# Nanobody mutations at the surface of a Haloferax DUF4258 protein

The target was a DUF4258 domain-containing protein from Haloferax: MAVEPPPAEFTAYEPTRHVIQHAKGLSKGPNRHVDADLLRECIESGAARKVNRGMWRFEKEIAGVEFAVVVSSDSNEIITAFPTVVNRAEAEHIGYWADDELDDLEAAQEYHEQKPREY

The starting binder was a 121-residue nanobody (VHH): EVKLVESGGGLVQPGGSLRLSCAASGRTLSNFILGWYRQTPGKQRDLVAGILPSGRTKYGDSVKGRFTISRDNTKNTVYLQMNSLKPEDTAVYYCAAISVNPDTPRTDEYWGQGTQVTVSS

This is the structural model for those sequences.
């Protein structure tokens, strides 16, 4: 039985309130610098990887920073999005992200790594 | 192999406008992050504007609202429209194309030779 990845189309999904609040800068924790356009970039051109039953990640590197967008294939929702890897040396070399943005992204990566699963 | 050639720089009075062009040869730019950067002597190169394959744009704080990046895939060209120019916009402007290939560990990156923009009364 073949594993079927979810649609690689941004419009197939509805963002959760959590994702919307982060995109507006209204959430606790470090700024993730994830807006609708970045979500679209990850979903439409990122690599899909299964996480759990009904849960998938779209992963994309953007100028030295890798992001993950987590979707539910059961409810067609964008559950969360966050930076997974910040290659600081590469990102500084490219210069797409400002230094203060890279500080935020590193903090967001660490925040997510340390946070237990949501109940 | 990608070659980037910038044009459109020059001398302009404060408040004036310029349009920079960057034409690519060798490969199409559809999967590249395209950007304009600028550099003054003795300082690091700063992002002026960038555009992702998806069309997402990003601007440096000092140019937001005044500069517009765009791309024309039929001409394999990226543009920077610069309005309301100020003396602090004086710099060498570089075009860049950065390809991210998830199947290889390398990022292909290409840079133009630069074009001088001088804003002076």
């Amino acid at each position: 039985m073949a594993v079927e990845p979810p649609p690689a189309e941004f419009t197939a999904y509805e963002p959760t309130r959590h994702v919307i609040q982060h995109a507006k800068g209204l959430s606790k924790g470090p700024n993730r610098h994830v807006d609708a356009d970045l979500l679209r970039e990850c979903i439409e051109s990122g690599a899909a990887r299964k996480v759990n039953r009904g849960m998938w990640r779209f992963e994309k590197e953007i100028a030295g920073v890798e992001f993950a967008v987590v979707v539910s294939s059961d409810s067609n929702e964008i559950i969360t999005a966050f930076p997974t890897v910040v290659n600081r040396a590469e990102a500084e070399h490219i210069g797409y992200w400002a230094d203060d943005e890279l500080d935020d992204l590193e903090a967001a990566q660490e925040y997510h790594e340390q946070k237990p699963r949501e109940y | 192999e990608v070659k980037l050639v910038e044009s459109g720089g020059g001398l302009v009075q404060p408040g004036g406008s310029l349009r920079l062009s960057c034409a690519a040869s060798g490969r199409t730019l559809s999967n590249f992050i395209l950007g304009w950067y600028r550099q003054t002597p003795g300082k690091q190169r700063d992002l002026v504007a960038g555009i992702l394959p998806s069309g997402r744009t990003k601007y440096g704080d000092s140019v937001k609202g005044r500069f517009t990046i765009s791309r024309d895939n039929t001409k394999n060209t990226v543009y920077l429209q610069m309005n309301s120019l100020k003396p602090e916009d004086t710099a060498v402007y570089y075009c860049a194309a950065i390809s991210v290939n998830p199947d290889t560990p390398r990022t292909d990156e290409y840079w133009g030779q630069g074009t001088q923009v001088t804003v002076s009364s």

The target site combined helices, a strand and loops. It offered acidic residues, including Asp35, Glu41, Glu61, Glu90 and Glu101, alongside nonpolar and aromatic ones such as Ile62, Ile94, Tyr96 and Trp97.

All structures and binding effects were computed, and none was measured. Numbering ran sequentially along each chain, without an antibody numbering scheme. Each mutant was made from, and compared with, the best design so far, called the incumbent. The first incumbent, the starting binder, could not be placed reliably on the target.

## 1. Leu52 to Tyr and Thr107 to Ser

Changing binder Leu52 to Tyr and Thr107 to Ser made predicted binding weaker. The mutations enlarged a side chain in the CDR2 loop and removed a methyl group in CDR3. Neither design had a dependable pose, and the two effects could not be separated.

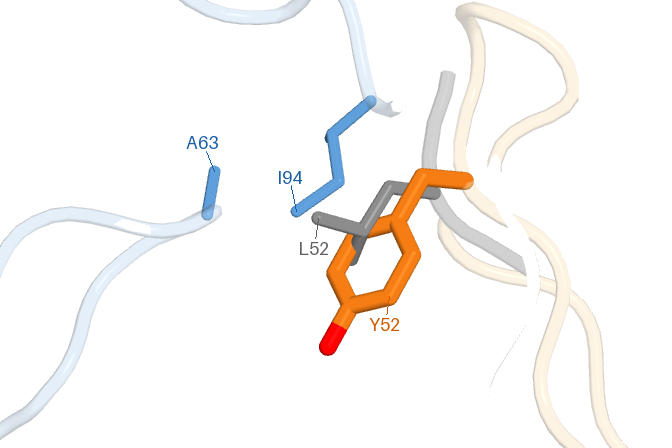
Leu52 to Tyr, with the old binder laid onto the new pose, showing the old side chain in gray, the new in orange, and target Ala63 and Ile94 in blue. Each close-up shows one of several predicted models, with close polar atoms joined by dashes; a bond that most other predictions lack is treated as absent in the text.

## 2. Ile33 to Tyr and Ile98 to Leu

Mutating Ile33 to Tyr in CDR1 and Ile98 to Leu in CDR3 seemed to hurt modelled binding. Both altered the shape of a hydrophobic side chain, but no trustworthy contacts explained the loss.

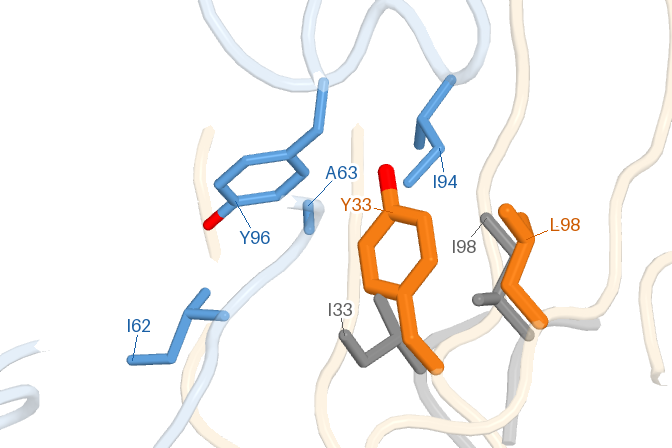
Ile33 to Tyr and Ile98 to Leu, with target Ile62, Ala63, Ile94 and Tyr96.

## 3. Ile98 to Trp

With Ile98 changed to Trp, the binder was predicted to be looser than the incumbent. An indole needs much more room than isoleucine, although the uncertain poses could not establish crowding.

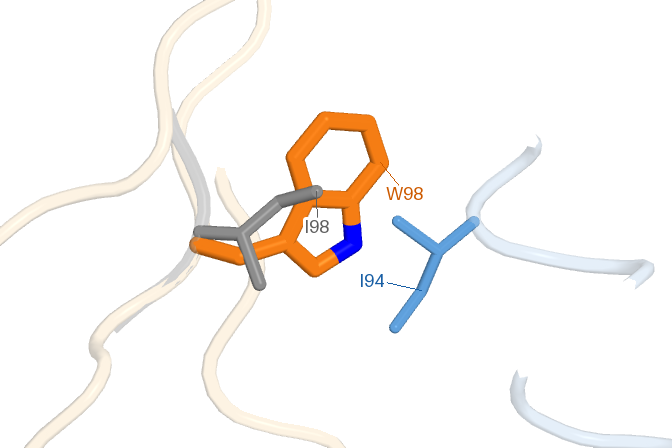
Ile98 to Trp, with target Ile94.

## 4. Arg56 to Tyr

The model estimated that Arg56 to Tyr, in CDR2, diminished binding. Contacts remained unresolved, but giving up a positive charge was a plausible cost against an acidic target.

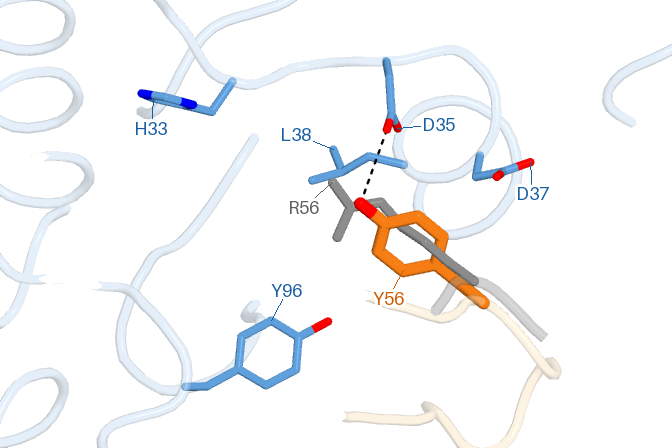
Arg56 to Tyr, with target His33, Asp35, Asp37, Leu38 and Tyr96.

## 5. Arg56 to Asn

Against the target, the Arg56 to Asn form was predicted to perform worse than the incumbent. Again no reliable pose emerged. A small amide and a large ring had both fallen short, suggesting that arginine's charge or reach mattered.

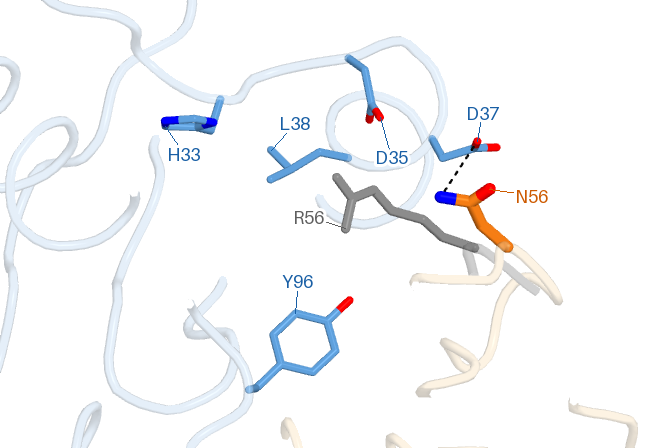
Arg56 to Asn, with target His33, Asp35, Asp37, Leu38 and Tyr96.

## 6. Thr107 to Asn

Thr107 to Asn, in CDR3, made predicted binding stronger, and this mutant became the incumbent. The binder now took a well-defined pose, with Asn107 hydrogen bonding to target Glu61 and Glu90. Asparagine's amide reaches farther than a threonine or serine hydroxyl and has two hydrogens to donate, which probably suited these carboxylates.

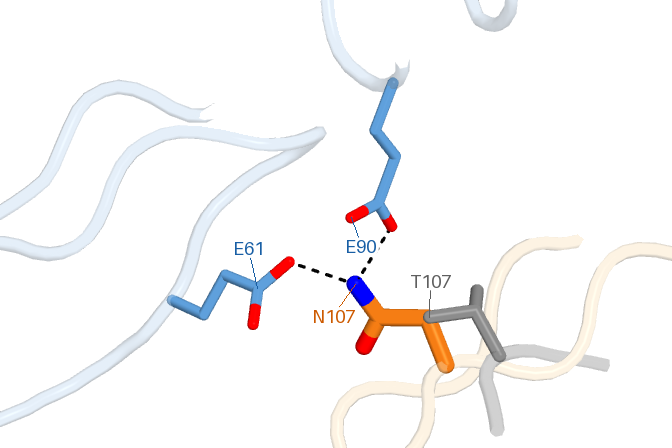
Thr107 to Asn, with target Glu61 and Glu90.

## 7. Arg56 to His

Arg56 to His appeared to hurt computed binding. In the incumbent, the arginine formed a salt bridge with target Asp35, lay against Asp37 and hydrogen bonded to Tyr96. With histidine, the pose became uncertain. Shorter and mostly neutral, it presumably could not replace the salt bridge, a limitation shared by tyrosine and asparagine.

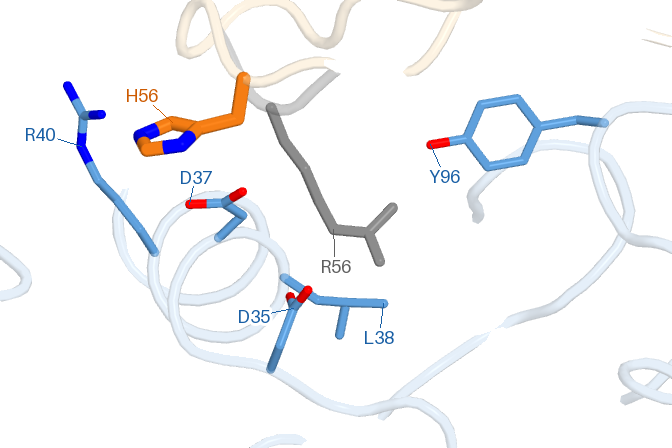
Arg56 to His, with target Asp35, Asp37, Leu38, Arg40 and Tyr96.

## 8. Leu52 to Tyr

Leu52 to Tyr, alone this time, gave a binder expected to be far looser than the incumbent. Leucine had nestled against target Glu41, Ile62 and Tyr96, whereas the mutant could not be placed with confidence. The longer, rigid ring probably did not fit that space.

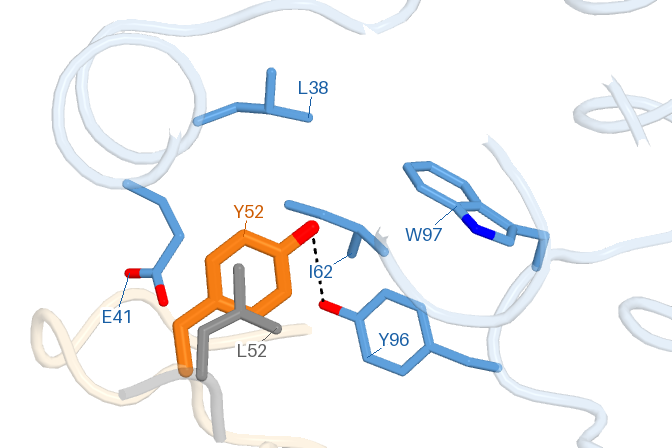
Leu52 to Tyr, with target Leu38, Glu41, Ile62, Tyr96 and Trp97.

## 9. Gly50 to Met

By the model's estimate, Gly50 to Met in CDR2 greatly diminished binding. Glycine had only grazed target Tyr96, and methionine left no dependable pose. A light contact need not mean spare room: the added side chain may have crowded that tyrosine or disturbed the binder's own packing.

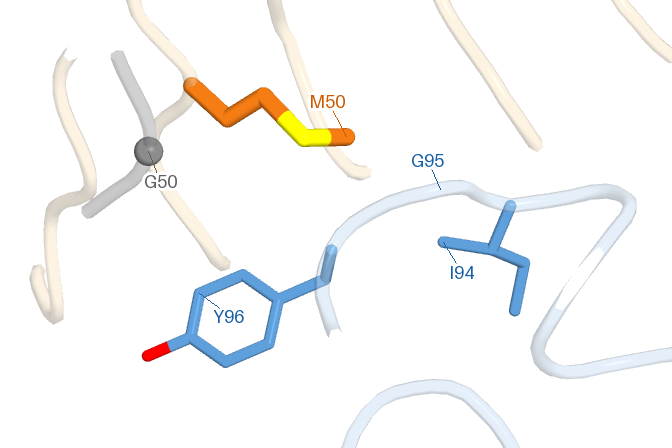
Gly50 to Met, with target Ile94, Gly95 and Tyr96.

## 10. Val100 to Tyr and Asp103 to Asn

The form carrying Val100 to Tyr and Asp103 to Asn performed better than the incumbent in the prediction, and both CDR3 mutations were kept. Valine had rested against target Lys60, while tyrosine lay against target Glu61. Binder Asn107 also gained packing with target Ile94.

Position 103 made no lasting contact in either form, though removing its charge may have eased long-range repulsion. Neither mutation was tested alone, so neither could take the credit.

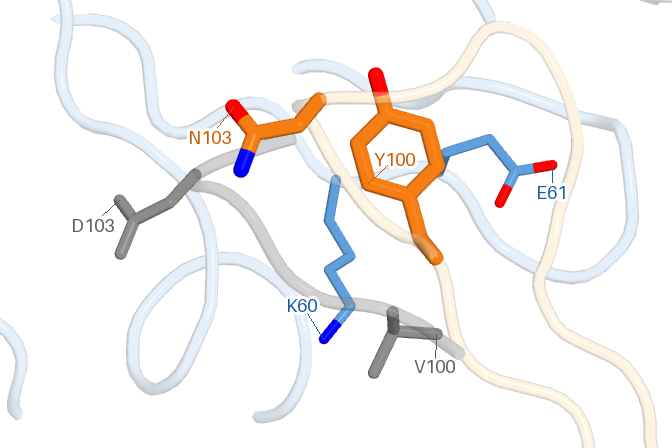
Val100 to Tyr and Asp103 to Asn, with target Lys60 and Glu61.

## 11. Lys58 to Glu

Lys58 to Glu, in CDR2, made predicted binding much weaker. Lysine had packed against target Tyr96, hydrogen bonded to its backbone and formed a salt bridge with target Glu101. The mutant lacked a reliable pose. Charge reversal probably turned attraction into repulsion, besides removing a hydrogen bond donor.

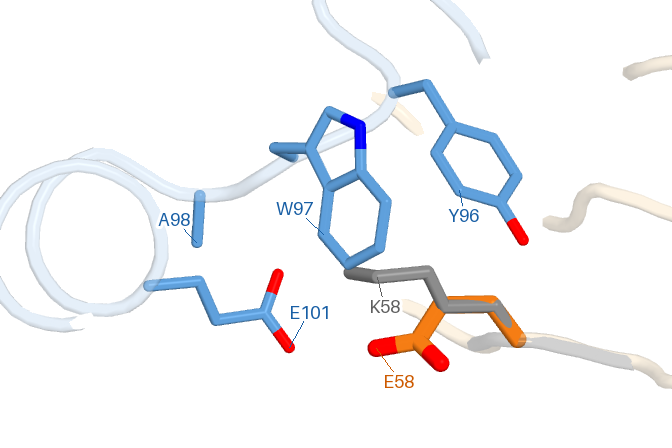
Lys58 to Glu, with the mutant laid onto the earlier design's pose, and target Tyr96, Trp97, Ala98 and Glu101.

## 12. Leu52 to Tyr

Leu52 to Tyr, retried on the newer incumbent, seemed to hurt modelled binding badly. Leucine's contacts with target Glu41, Ile62 and Tyr96 again gave way to an uncertain pose. The intervening CDR3 mutations had apparently done nothing to accommodate a ring here.

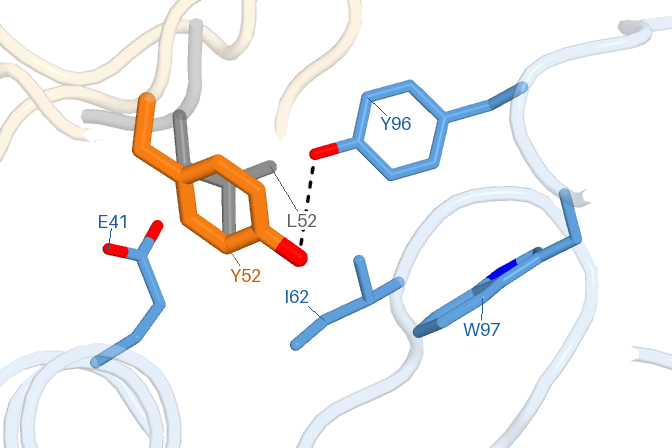
Leu52 to Tyr, with target Glu41, Ile62, Tyr96 and Trp97.

## 13. Ser54 to Glu

With Ser54 changed to Glu in CDR2, the binder was predicted to be far looser than the incumbent. Serine had touched target Glu41 and made both side-chain and backbone hydrogen bonds with it. The mutant had no convincing placement, plausibly because it set one carboxylate beside another.

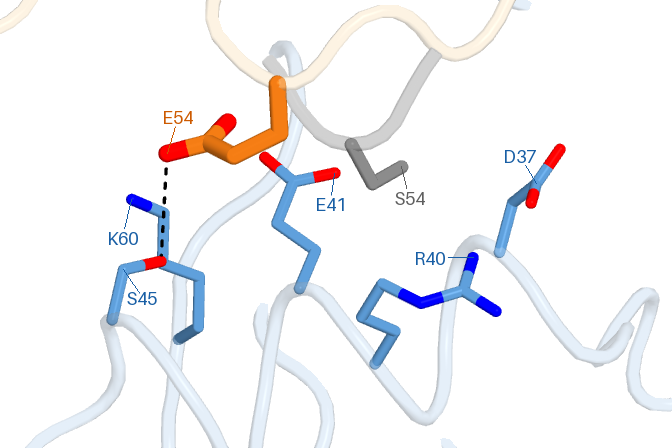
Ser54 to Glu, with target Asp37, Arg40, Glu41, Ser45 and Lys60.

## 14. Ser54 to Leu

The model estimated that Ser54 to Leu greatly boosted binding, and the mutation was carried forward. Serine's side-chain hydrogen bond was lost, but leucine packed along target Arg40, Glu41 and Glu44, with backbone hydrogen bonds to Arg40 and Glu41. Binder Gly55 and Arg56 gained backbone hydrogen bonds to target Glu41, and Arg56 also packed against it.

Charged side chains have nonpolar stems. Leucine probably covered these and seated the whole loop more closely against the helix.

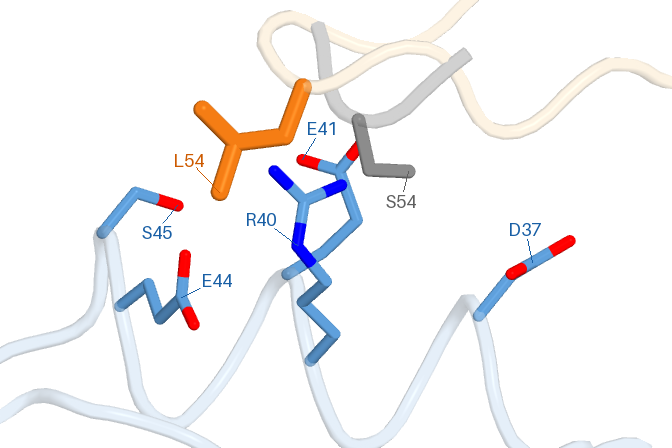
Ser54 to Leu, with target Asp37, Arg40, Glu41, Glu44 and Ser45.

## 15. Leu54 to Ala and Arg56 to Gln

The form combining Leu54 to Ala and Arg56 to Gln was predicted to perform far worse than the incumbent. Alanine kept contact with target Glu41 but lost Arg40 and Glu44. Glutamine still touched target Asp37, but traded the Asp35 salt bridge for a hydrogen bond and lost Leu38, Glu41 and Tyr96.

Hydrogen bonds from binder Gly55 to target Glu41 and from binder Lys58 to the target Tyr96 backbone also disappeared. CDR2 seemed to loosen broadly, though each mutation's share was unknown.

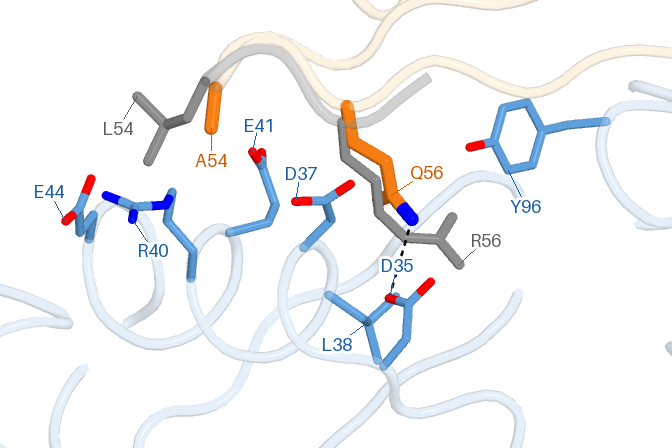
Leu54 to Ala and Arg56 to Gln, with target Asp35, Asp37, Leu38, Arg40, Glu41, Glu44 and Tyr96.

## 16. Ile33 to Tyr and Glu109 to Leu

Ile33 to Tyr with Glu109 to Leu made computed binding much weaker. Isoleucine had contacted target Ile62, Ala63 and Tyr96, of which tyrosine retained only Tyr96. In CDR3, Glu109 had sat near the like charge of target Glu90, but had also packed against and hydrogen bonded to target His93, which leucine merely brushed.

Binder Leu52, Arg56 and Lys58 lost packing with target Tyr96, Glu41 and Trp97, respectively. These losses apparently outweighed any relief from repulsion, but could not be assigned to either mutation alone.

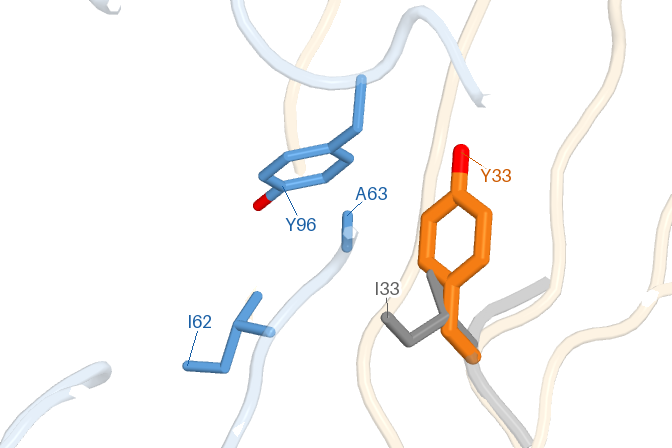
Ile33 to Tyr, with target Ile62, Ala63 and Tyr96.

## The final design and the target's preferences

Mutant 14 was the best overall, carrying Ser54 to Leu, Val100 to Tyr, Asp103 to Asn and Thr107 to Asn. It ranked far above the start in predicted binding and had a confidently modelled interface.

Its sequence was: EVKLVESGGGLVQPGGSLRLSCAASGRTLSNFILGWYRQTPGKQRDLVAGILPLGRTKYGDSVKGRFTISRDNTKNTVYLQMNSLKPEDTAVYYCAAISYNPNTPRNDEYWGQGTQVTVSS

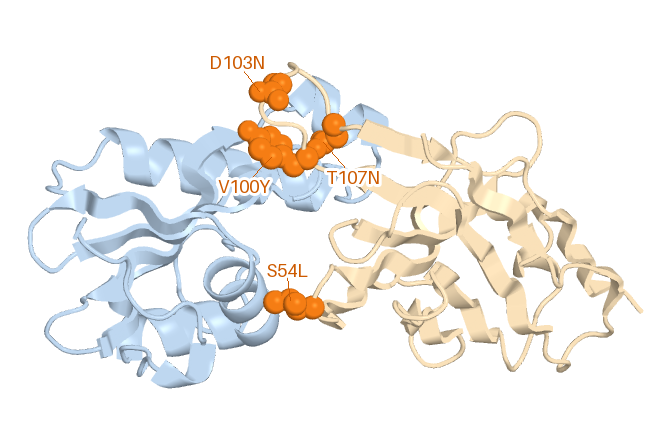
The final complex, with the target in pale blue, the binder in pale orange and side chains differing from the start as orange spheres.

The predictions favored aliphatic side chains at binder positions 33 and 52, against target Ile62 and Tyr96, with glycine at 50 and isoleucine at 98, the latter against target Ile94. Binder framework residues Tyr37 and Leu47 also met the target's Ile94 to Tyr96 stretch, but were never varied.

Around these, they favored long, positive side chains at binder 56 and 58 to pair with target Asp35 and Glu101, leucine at 54 to cover the helix around target Glu41, and asparagine at 107 to bridge target Glu61 and Glu90. Binder Tyr100 and Asn103 were supported only as a pair.

They disfavored added bulk at binder 50, 52 and 98, negative charge at 54 or 58, and loss of arginine at 56. Tyrosine at 33 also looked unfavorable, though it was only tested alongside other mutations.